Q: The target is the DUF5348 domain-containing protein from Lachnospira eligens: MNESHREVEPIVNFRSKAGLTFIKMNETYTSGTLECTVLKAYSTVSKQFAADTFGEEYSQLLLDKINKFQGYYDENGNLYNEGHRFFLIKMHLKYLGKNTSKIQFDSPIICKYPDGTYYSLGGIDYIDKALLENESHHITLNPGDEFDSWFLYEAYRYSHDKTYYLRGSFQNYIDDDSYSGYLVKLNDIEDVE

The starting binder is a nanobody, numbered sequentially like the target: DVQLVESGGGLVQPGGSLRLSCAASGDISRFPEVGWYRQAPGKQRELVATIIPPDPPEYADSVKGRFTISRDNAKNTVYLQMNSLRPEDTAVYYCNAVKLDRFFRLVPYWGQGTLVTVSS

Predicted starting complex, target first:
């Protein structure tokens, strides 16, 4: 085997396998002050499918992205590079905190390589109930808040076995070397053409 | 951040070959995606070739079988070998590299482009 293939690795990986807890879609878990459930998952290149889900605000953001990232999107705003996909994740969220707080949401879609190592494929571009502040998505939550929200990811397609996971802890972790928490297997993800 | 600098463009006759090089100022092995795009006069920039591990390289249908993308991480360089060139391959060719930022978002980096002219 040529050792040079090991030099082409994603920038972010997980080093600690022993700390991971695996759950599935429609299973409820708690991460910090959030009780979370992944209700739906879609994978698509279609701008129209994403626009139908997220509405006018996202359509304006997509126009800005087309202008900024020439070559990634066709003239209609669909993903041109078939190695990229939109992932649309419907989350049910319940805030368990005792005080009003501004919660930061950052998380990647993840794959597992054949060697057993996990890699990040891409992160959150848009959340329908969040505001973008300091390059991160925030939702101000009051005690007892409970709602559904759609998360949009732009990420690499993983074609080896098409198994995707969501990193279930949404807080920004700057520690490059480890993650210990939930991985949500997207066991019912639907490809939409 | 990284700077990408293309070279190897020029004038070539139909049926000829060129090899484009893209030198990176930083460690290209930290970029999961590399690619080549092109933009002909009056047209939108279009994908030519990409590498996104672990998948094999992908090519636009118009260049499949004639063009080959490769990367040499030790030299921090991305290549595009272009064979059997046609007048419709005339374009400015752009090197592309993509990494994940601290929020896991895809961040593209582009070179300035190198002109390839295939005269009929």
């Amino acid at each position: 085997m040529n050792e040079s293939h090991r030099e082409v690795e994603p920038i972010v990986n997980f080093r600690s396998k022993a700390g991971l807890t695996f759950i599935k879609m429609n299973e409820t878990y708690t991460s910090g002050t959030l009780e979370c459930t992944v209700l739906k998952a879609y994978s698509t290149v279609s701008k129209q499918f994403a626009a139908d889900t997220f509405g006018e605000e996202y359509s304006q953001l997509l126009l800005d992205k087309i202008n900024k990232f020439q070559g990634y999107y066709d003239e209609n705003g669909n993903l041109y590079n078939e190695g990229h996909r939109f992932f649309l994740i419907k989350m049910h969220l319940k805030y368990l905190g005792k005080n009003t707080s501004k919660i930061q949401f950052d998380s990647p879609i993840i794959c597992k390589y054949p060697d057993g190592t996990y890699y990040s494929l891409g992160g959150i571009d848009y959340i329908d109930k969040a505001l973008l502040e300091n390059e991160s998505h925030h939702i101000t939550l009051n005690p007892g808040d409970e709602f559904d929200s759609w998360f949009l990811y732009e990420a690499y397609r993983y074609s080896h076995d098409k198994t995707y996971y969501l990193r279930g802890s949404f807080q920004n972790y700057i520690d490059d070397d480890s993650y210990s928490g939930y991985l949500v297997k997207l066991n019912d993800i639907e490809d939409v053409e | 951040d990284v700077q990408l600098v293309e070279s190897g463009g020029g004038l070539v006759q139909p049926g000829g070959s060129l090899r484009l090089s893209c030198a990176a100022s930083g460690d290209i092995s930290r970029f999961p995606e590399v690619g080549w795009y092109r933009q002909a006069p009056g047209k939108q920039r279009e994908l030519v070739a990409t590498i996104i591990p672990p998948d094999p390289p992908e090519y636009a249908d118009s260049v499949k079988g004639r063009f080959t993308i490769s990367r040499d991480n030790a030299k921090n360089t991305v290549y595009l070998q272009m064979n059997s060139l046609r007048p419709e391959d005339t374009a400015v060719y752009y090197c592309n590299a993509v990494k994940l930022d601290r929020f896991f978002r895809l961040v593209p980096y582009w070179g300035q482009g190198t002109l390839v002219t295939v005269s009929s």

A: All structures and binding outcomes here are model predictions, not measurements.

Q: Where does the binder's proline 54 to leucine variant land relative to the starting design?

A: Above it, by prediction. In CDR2, Pro54 rests against the target's Tyr113, while the longer leucine also reaches Tyr158, plausibly burying more aromatic surface. The binder's Asp55 gains a hydrogen bond to the backbone of target Ser159. This variant becomes the parent sequence.

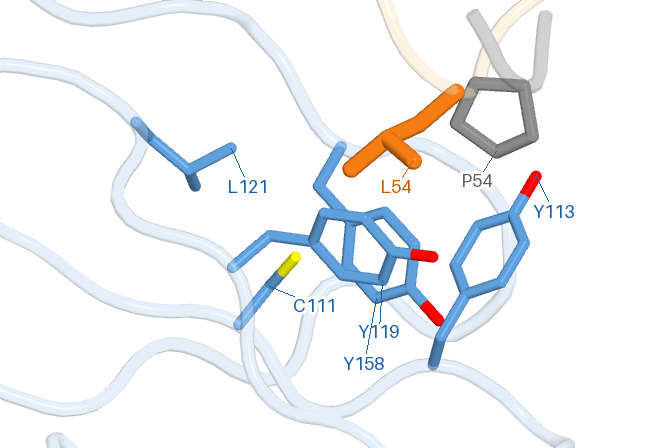
Proline 54 to leucine near Tyr113 and Tyr158, with the old side chain gray, the new one orange and target residues blue. The close-ups each come from a single predicted structure, whose polar contacts are dashed; the description keeps to bonds found in a majority of the models.

Q: With proline 53 to isoleucine, leucine 54 to lysine, glutamate 58 to isoleucine and leucine 100 to glutamine, does the binder become less sticky?

A: No, it is predicted to become stickier. Ile53 extends its contact from the target's Tyr156 to Tyr113 and Tyr119. Lys54 lies along those last two rings, forms a salt bridge with target Asp115 and hydrogen-bonds to Thr117. Ile58 trades a salt bridge with target Arg157 for packing, and removes a negative charge near Glu82. In CDR3, Gln100 hydrogen-bonds to target Ser120, which leucine's side chain cannot do. No single edit can take the credit, and all four enter the parent sequence.

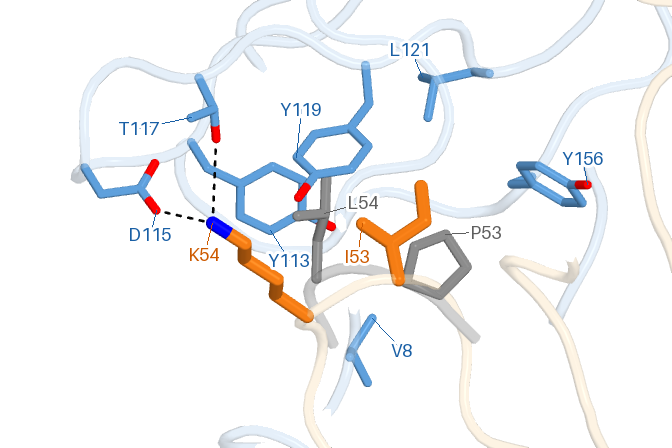
Leucine 54 to lysine and proline 53 to isoleucine, with target Tyr113, Asp115, Thr117 and Tyr119.

Q: Does phenylalanine 104 to tyrosine damage the interface?

A: No, predicted binding holds. Either ring at this CDR3 position sits against the target's Pro108 and Ser120, and the backbone hydrogen bond to Gly123 survives. Tyrosine also reaches target Val12 and Tyr173 without clear benefit, so the parent sequence keeps phenylalanine.

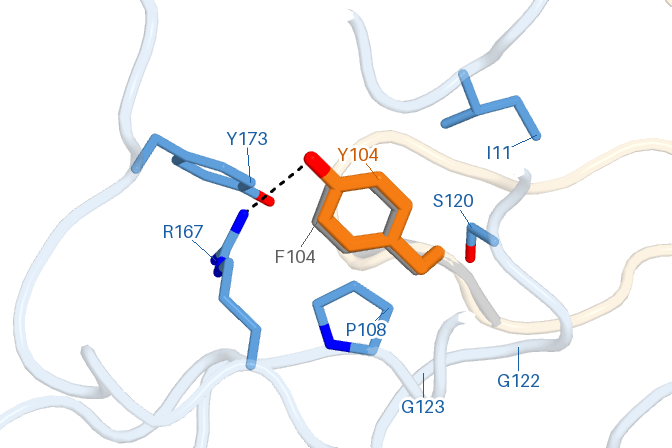
Phenylalanine 104 to tyrosine, with target Pro108, Ser120, Gly123 and Tyr173.

Q: What is the effect of proline 32 to asparagine, isoleucine 52 to phenylalanine, isoleucine 53 to proline and lysine 54 to proline?

A: Strongly negative, in the prediction. Asn32 and Phe52 keep contact with the target's Tyr156, but Pro53 only grazes the tyrosine patch, and Pro54 cannot bond to target Asp115 or Thr117. Those CDR2 losses are a likely cause, though the edits are not separated.

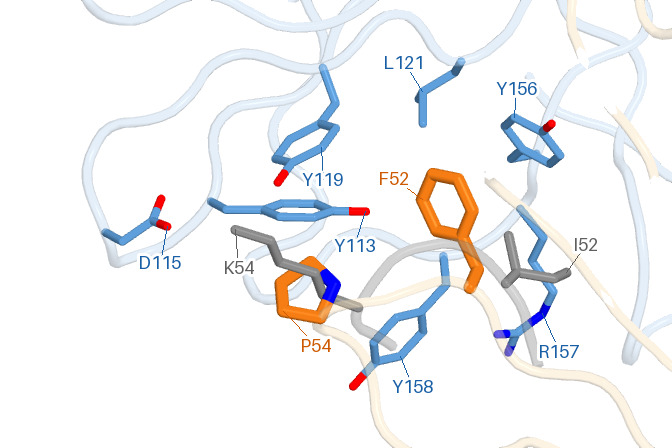
Lysine 54 to proline and isoleucine 52 to phenylalanine, with target Tyr113, Asp115, Tyr119 and Tyr156.

Q: Does the phenylalanine 31 to valine variant lose affinity?

A: No, predicted affinity is preserved. Neither side chain at this CDR1 position makes lasting contact with the target, so the ring seems dispensable. The edit is not kept.

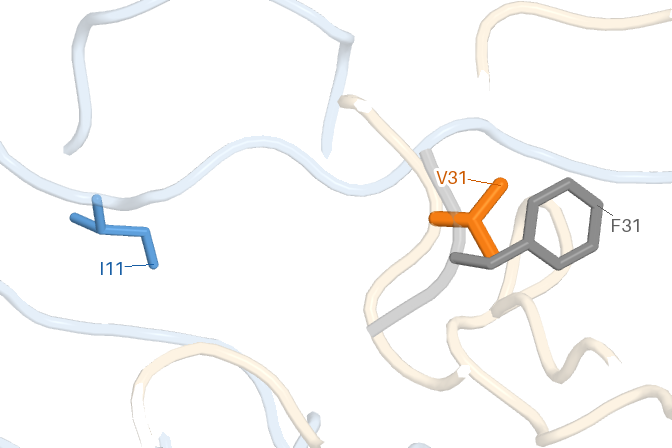
Phenylalanine 31 to valine, with target Ile11.

Q: Does phenylalanine 31 to isoleucine hurt binding?

A: No, modelled binding is essentially unchanged. Isoleucine also stays off the target, and contacts gained and lost elsewhere have no apparent net effect. The parent sequence stands.

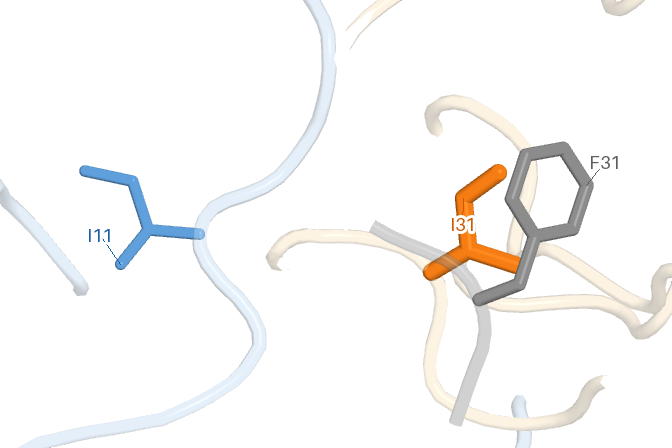
Phenylalanine 31 to isoleucine, with target Ile11.

Q: Where does a variant with isoleucine 52 to serine, proline 57 to alanine, arginine 102 to lysine and phenylalanine 103 to leucine land?

A: Far below the parent sequence, by prediction. Small, polar Ser52 gives up isoleucine's packing against the target's Gly83 and Tyr156. Leu103 only brushes the target, whereas phenylalanine lies against its Glu135 and Ser136. Positions 57 and 102 have little contact either way, so lost packing is the likelier explanation.

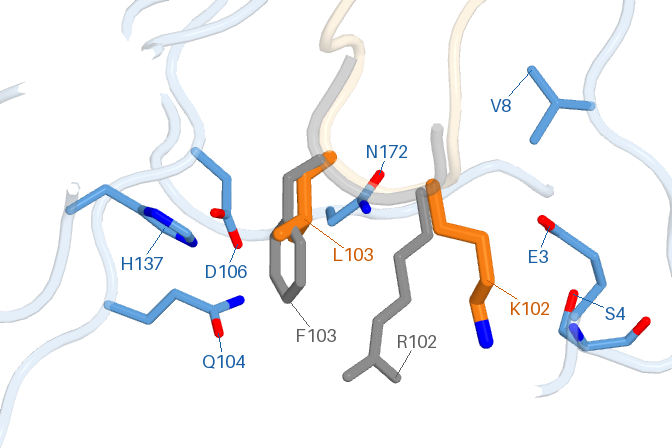
Phenylalanine 103 to leucine and arginine 102 to lysine, with target Gln104, Asp106 and Asn172.

Q: With aspartate 55 to tyrosine, does the binder become less sticky?

A: Yes, it is expected to be much less sticky. Asp55 hydrogen-bonds to the target's Tyr113 and Ser159. Tyrosine instead bonds only to the backbone from Arg157 to Ser159, and the binder's Ile53 loses contact with target Tyr119 and Tyr156. A compact carboxylate seems to suit this polar spot, while the ring may unsettle the loop.

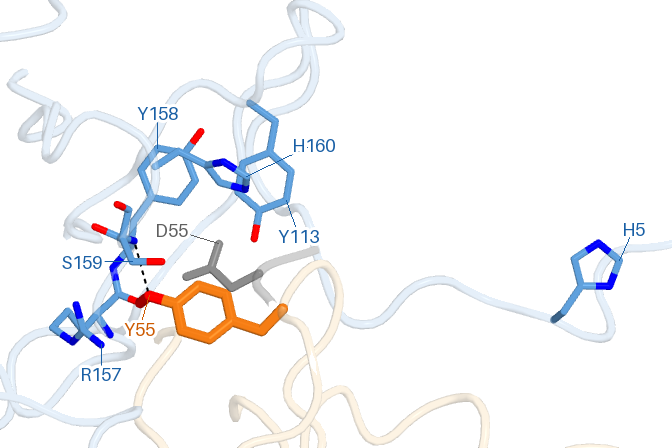
Aspartate 55 to tyrosine, with target Tyr113, Arg157, Tyr158 and Ser159.

Q: Do proline 56 to arginine, tyrosine 59 to aspartate, arginine 105 to glycine and proline 108 to valine damage the interface?

A: Yes, predicted binding suffers badly, and no reliable bound arrangement emerges. In the parent sequence, the binder's Arg105 lies against target Ile124 and bonds to the Glu135 backbone, while its Pro108 meets target Lys68 and Phe69. Glycine has no side chain to offer, and replacing prolines may loosen the loops, but the cause is uncertain.

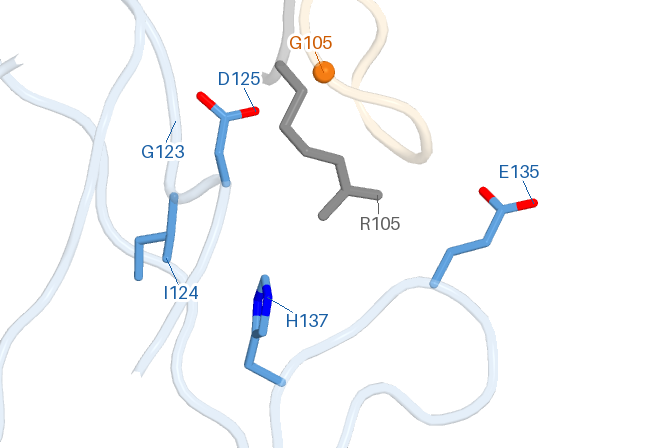
Arginine 105 to glycine, laid onto the parent sequence's pose, with target Ile124 and Glu135.

Q: What is the effect of serine 29 to arginine?

A: Neutral, as predicted. Ser29 in CDR1 has no stable contact, and Arg29 adds a backbone-to-backbone hydrogen bond with the target's Glu9. That bond does not use the new charge, and the edit is not kept.

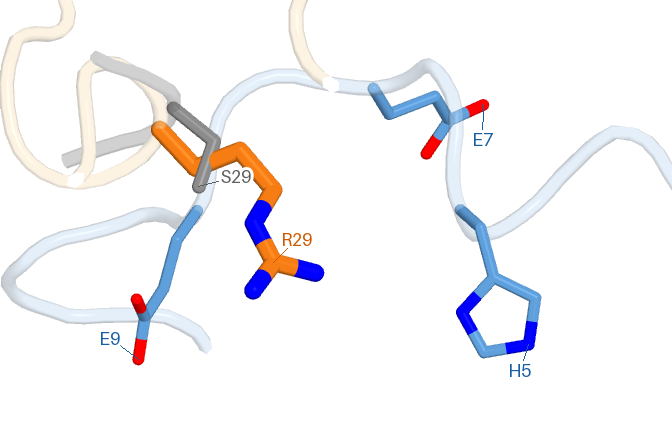
Serine 29 to arginine, with target Glu7 and Glu9.

Q: Does a variant with serine 29 to glycine, isoleucine 53 to valine, aspartate 55 to leucine and valine 107 to threonine lose affinity?

A: Yes, predicted affinity falls. Val53 leaves the target's tyrosine patch for Val8, and Leu55 touches target Tyr158 but lacks aspartate's hydrogen bonds. Gly29 and Thr107 hardly meet the target, which points toward the CDR2 edits.

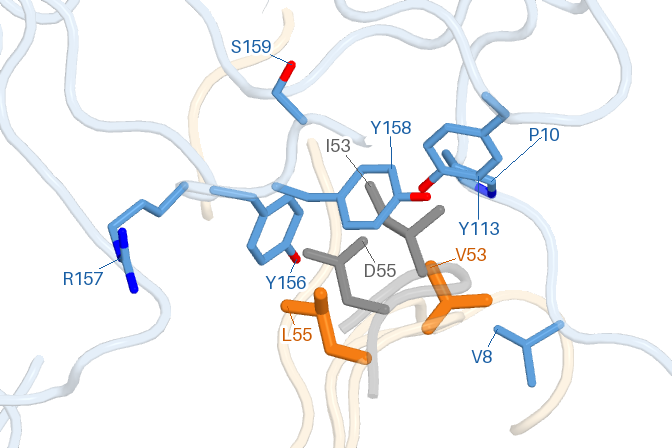
Aspartate 55 to leucine and isoleucine 53 to valine, with target Val8, Tyr113, Tyr158 and Ser159.

Q: Do proline 32 to asparagine, isoleucine 52 to phenylalanine, isoleucine 58 to asparagine and phenylalanine 104 to tyrosine hurt binding?

A: Yes, they hurt modelled binding. Asn32 and Phe52 find new contacts, but Asn58 loses the packing on target Arg157, and the binder's Glu33 loses its hydrogen bond to target Tyr72. Tyr104 is neutral alone, so the other edits are more suspect.

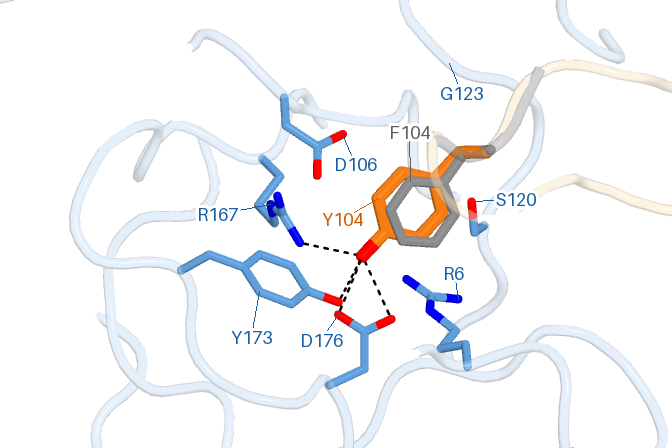
Phenylalanine 104 to tyrosine, with target Ser120 and Gly123.

Q: Where does a variant with arginine 30 to glycine, proline 32 to leucine, lysine 99 to threonine and valine 107 to alanine land?

A: Below the parent sequence, by prediction. Leu32 still meets the target's Tyr156, and the other edited positions have little contact before or after. The binder's Ile52 loses target Gly83 and its Ile53 loses Tyr156, perhaps through altered loop shape, but the contacts give no clear cause.

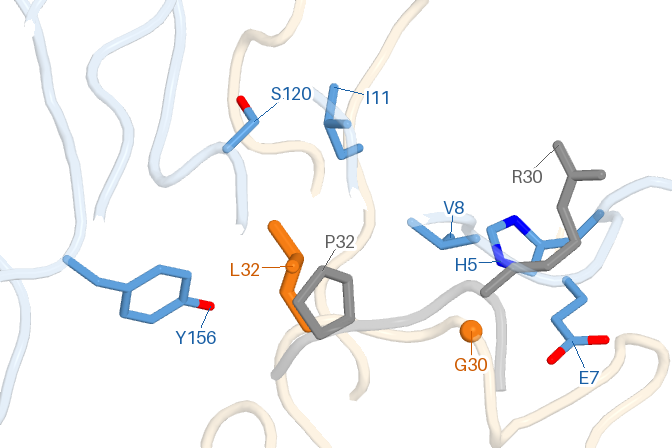
Proline 32 to leucine and arginine 30 to glycine, with target Glu7, Val8 and Tyr156.

Q: With arginine 30 to leucine, does the binder become less sticky?

A: No, it is predicted to be about equally sticky. Arg30 has no lasting target contact, while leucine settles against target Pro10. This peripheral hydrophobic contact seems to add little, and the parent sequence stays.

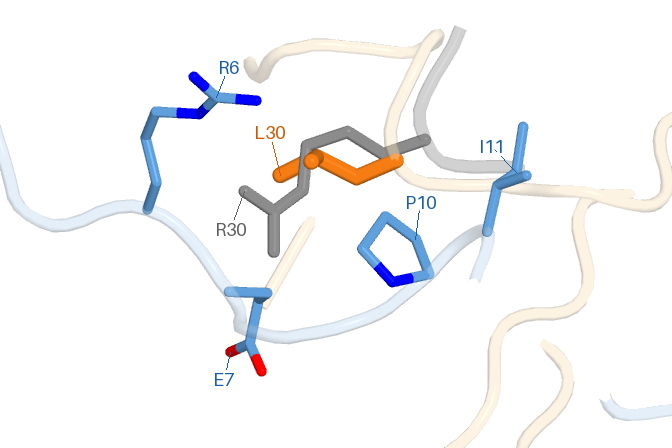
Arginine 30 to leucine, with target Pro10 and Ile11.

Q: Do serine 29 to leucine, isoleucine 53 to valine, lysine 54 to arginine and arginine 105 to lysine damage the interface?

A: Yes, predicted binding suffers. Leu29 gains contact with the target's N-terminal stretch, and Arg54 keeps the salt bridge to target Asp115 while adding one to Glu7. However, Arg54 lacks the bond to target Thr117, Val53 no longer reaches Tyr156, and Lys105 loses Ile124. Similar side chains may not fill the same space, and these losses could outweigh the gains.

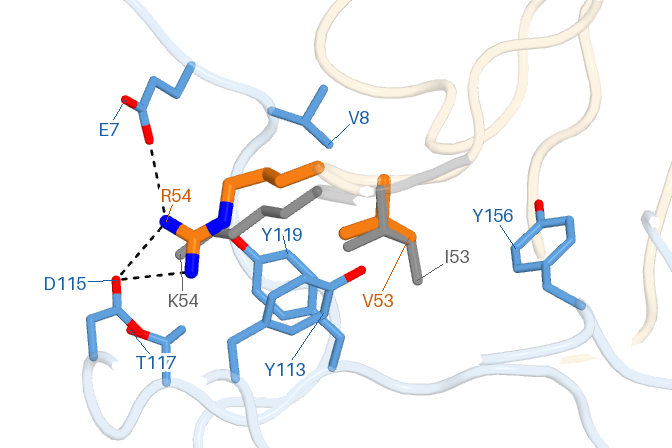
Lysine 54 to arginine and isoleucine 53 to valine, with target Glu7, Asp115, Tyr119 and Tyr156.

Q: What is the effect of arginine 30 to tryptophan, proline 57 to phenylalanine, phenylalanine 103 to asparagine and arginine 105 to leucine?

A: Strongly negative, in the prediction. Trp30 reaches the target's Glu7 and Val8, while Phe57 stays clear. Asn103 loses the ring's packing on target Glu135 and Ser136, and Leu105 shifts from Ile124 to Gly123 and Asp125, dropping the bond to Glu135. The weakened CDR3 hold is a plausible cause.

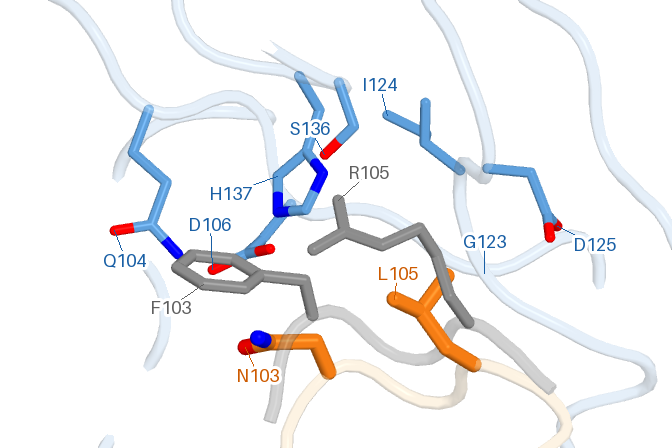
Arginine 105 to leucine and phenylalanine 103 to asparagine, with target Gly123, Ile124, Asp125 and Ser136.

Q: Does a variant with glutamate 33 to histidine, aspartate 55 to serine, arginine 102 to isoleucine and phenylalanine 104 to isoleucine lose affinity?

A: Yes, predicted affinity drops sharply, with no dependable pose to inspect. In the parent sequence, Glu33 hydrogen-bonds to the target's Tyr72 and His84. Replacing it along with Asp55 and the Phe104 ring alters contacts in all three loops, so blame cannot be assigned.

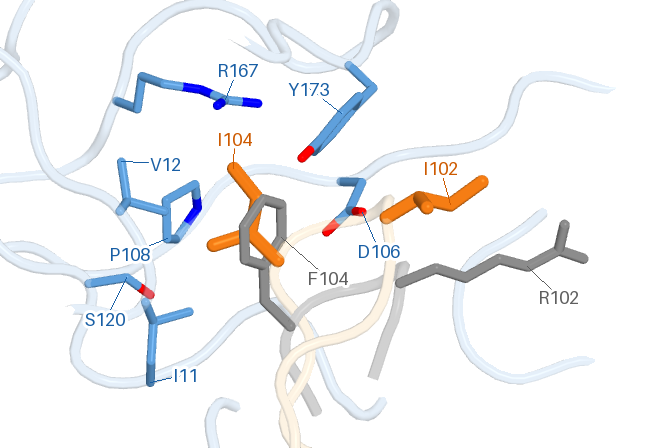
Phenylalanine 104 to isoleucine and arginine 102 to isoleucine, with target Pro108 and Ser120.

Q: Do serine 29 to threonine, isoleucine 53 to leucine, isoleucine 58 to leucine and valine 98 to leucine hurt binding?

A: Yes, they hurt predicted binding. Thr29 stays off the target, Leu53 loses target Tyr156, and Leu58 loses Arg157. Leu98 moves to target Tyr72, giving up valine's packing on Phe69 and Tyr156 and its backbone bond to Tyr156. Hydrophobicity is retained, so side-chain shape probably matters.

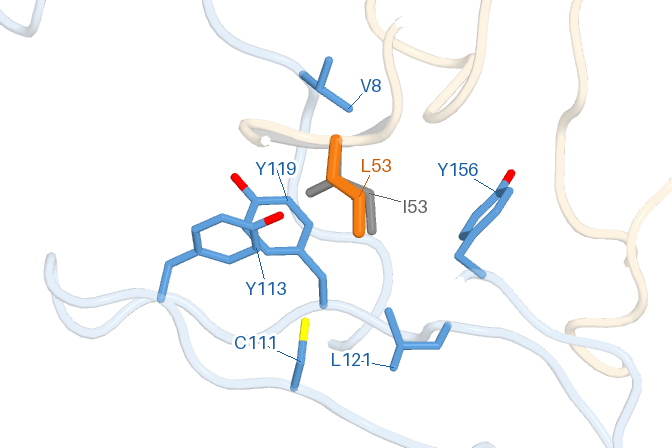
Isoleucine 53 to leucine, with target Tyr113, Tyr119 and Tyr156.

Q: Which design is best overall?

A: The parent sequence carrying Ile53, Lys54, Ile58 and Gln100. It is predicted to bind far better than the start, with a confidently modelled interface: DVQLVESGGGLVQPGGSLRLSCAASGDISRFPEVGWYRQAPGKQRELVATIIIKDPPIYADSVKGRFTISRDNAKNTVYLQMNSLRPEDTAVYYCNAVKQDRFFRLVPYWGQGTLVTVSS

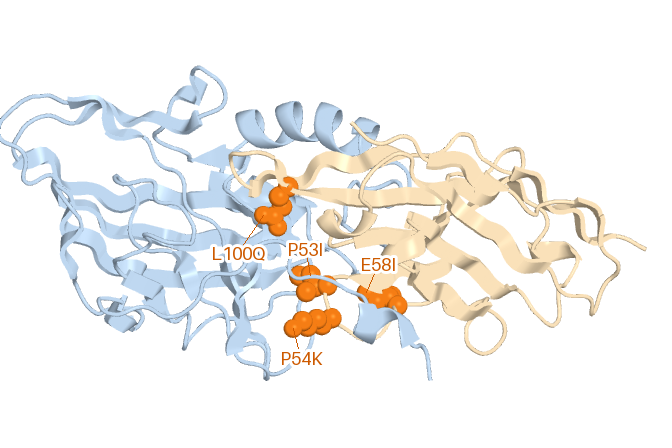
The final complex, with the target pale blue, the binder pale orange and side chains that differ from the start as orange spheres.

Q: What does this target want from a binder?

A: The predictions favor close packing around the target's Tyr156, supplied by the binder's Pro32, Ile52, Ile53, Val98 and Leu106, with well-placed polar groups nearby. Lys54 pairs with target Asp115, Asp55 bonds to Tyr113 and Ser159, Glu33 to Tyr72 and His84, and Gln100 to Ser120. The binder's Ile58 rests on target Arg157.

In CDR3, they favor Phe103, either phenylalanine or tyrosine at 104, and Arg105 against target Ile124. The framework's Tyr37, Arg45 and Trp110 cover the target loop from Gln70 to Tyr72. Binder positions 29 to 31 tolerate the single edits tried but gain nothing clear.

The firmest thing to avoid is tyrosine in place of Asp55. Variants that replace Pro32, Ile52, Ile53, Ile58, Phe103 or Arg105 also have weaker predicted binding, even with similar side chains, though that evidence comes only from combined edits.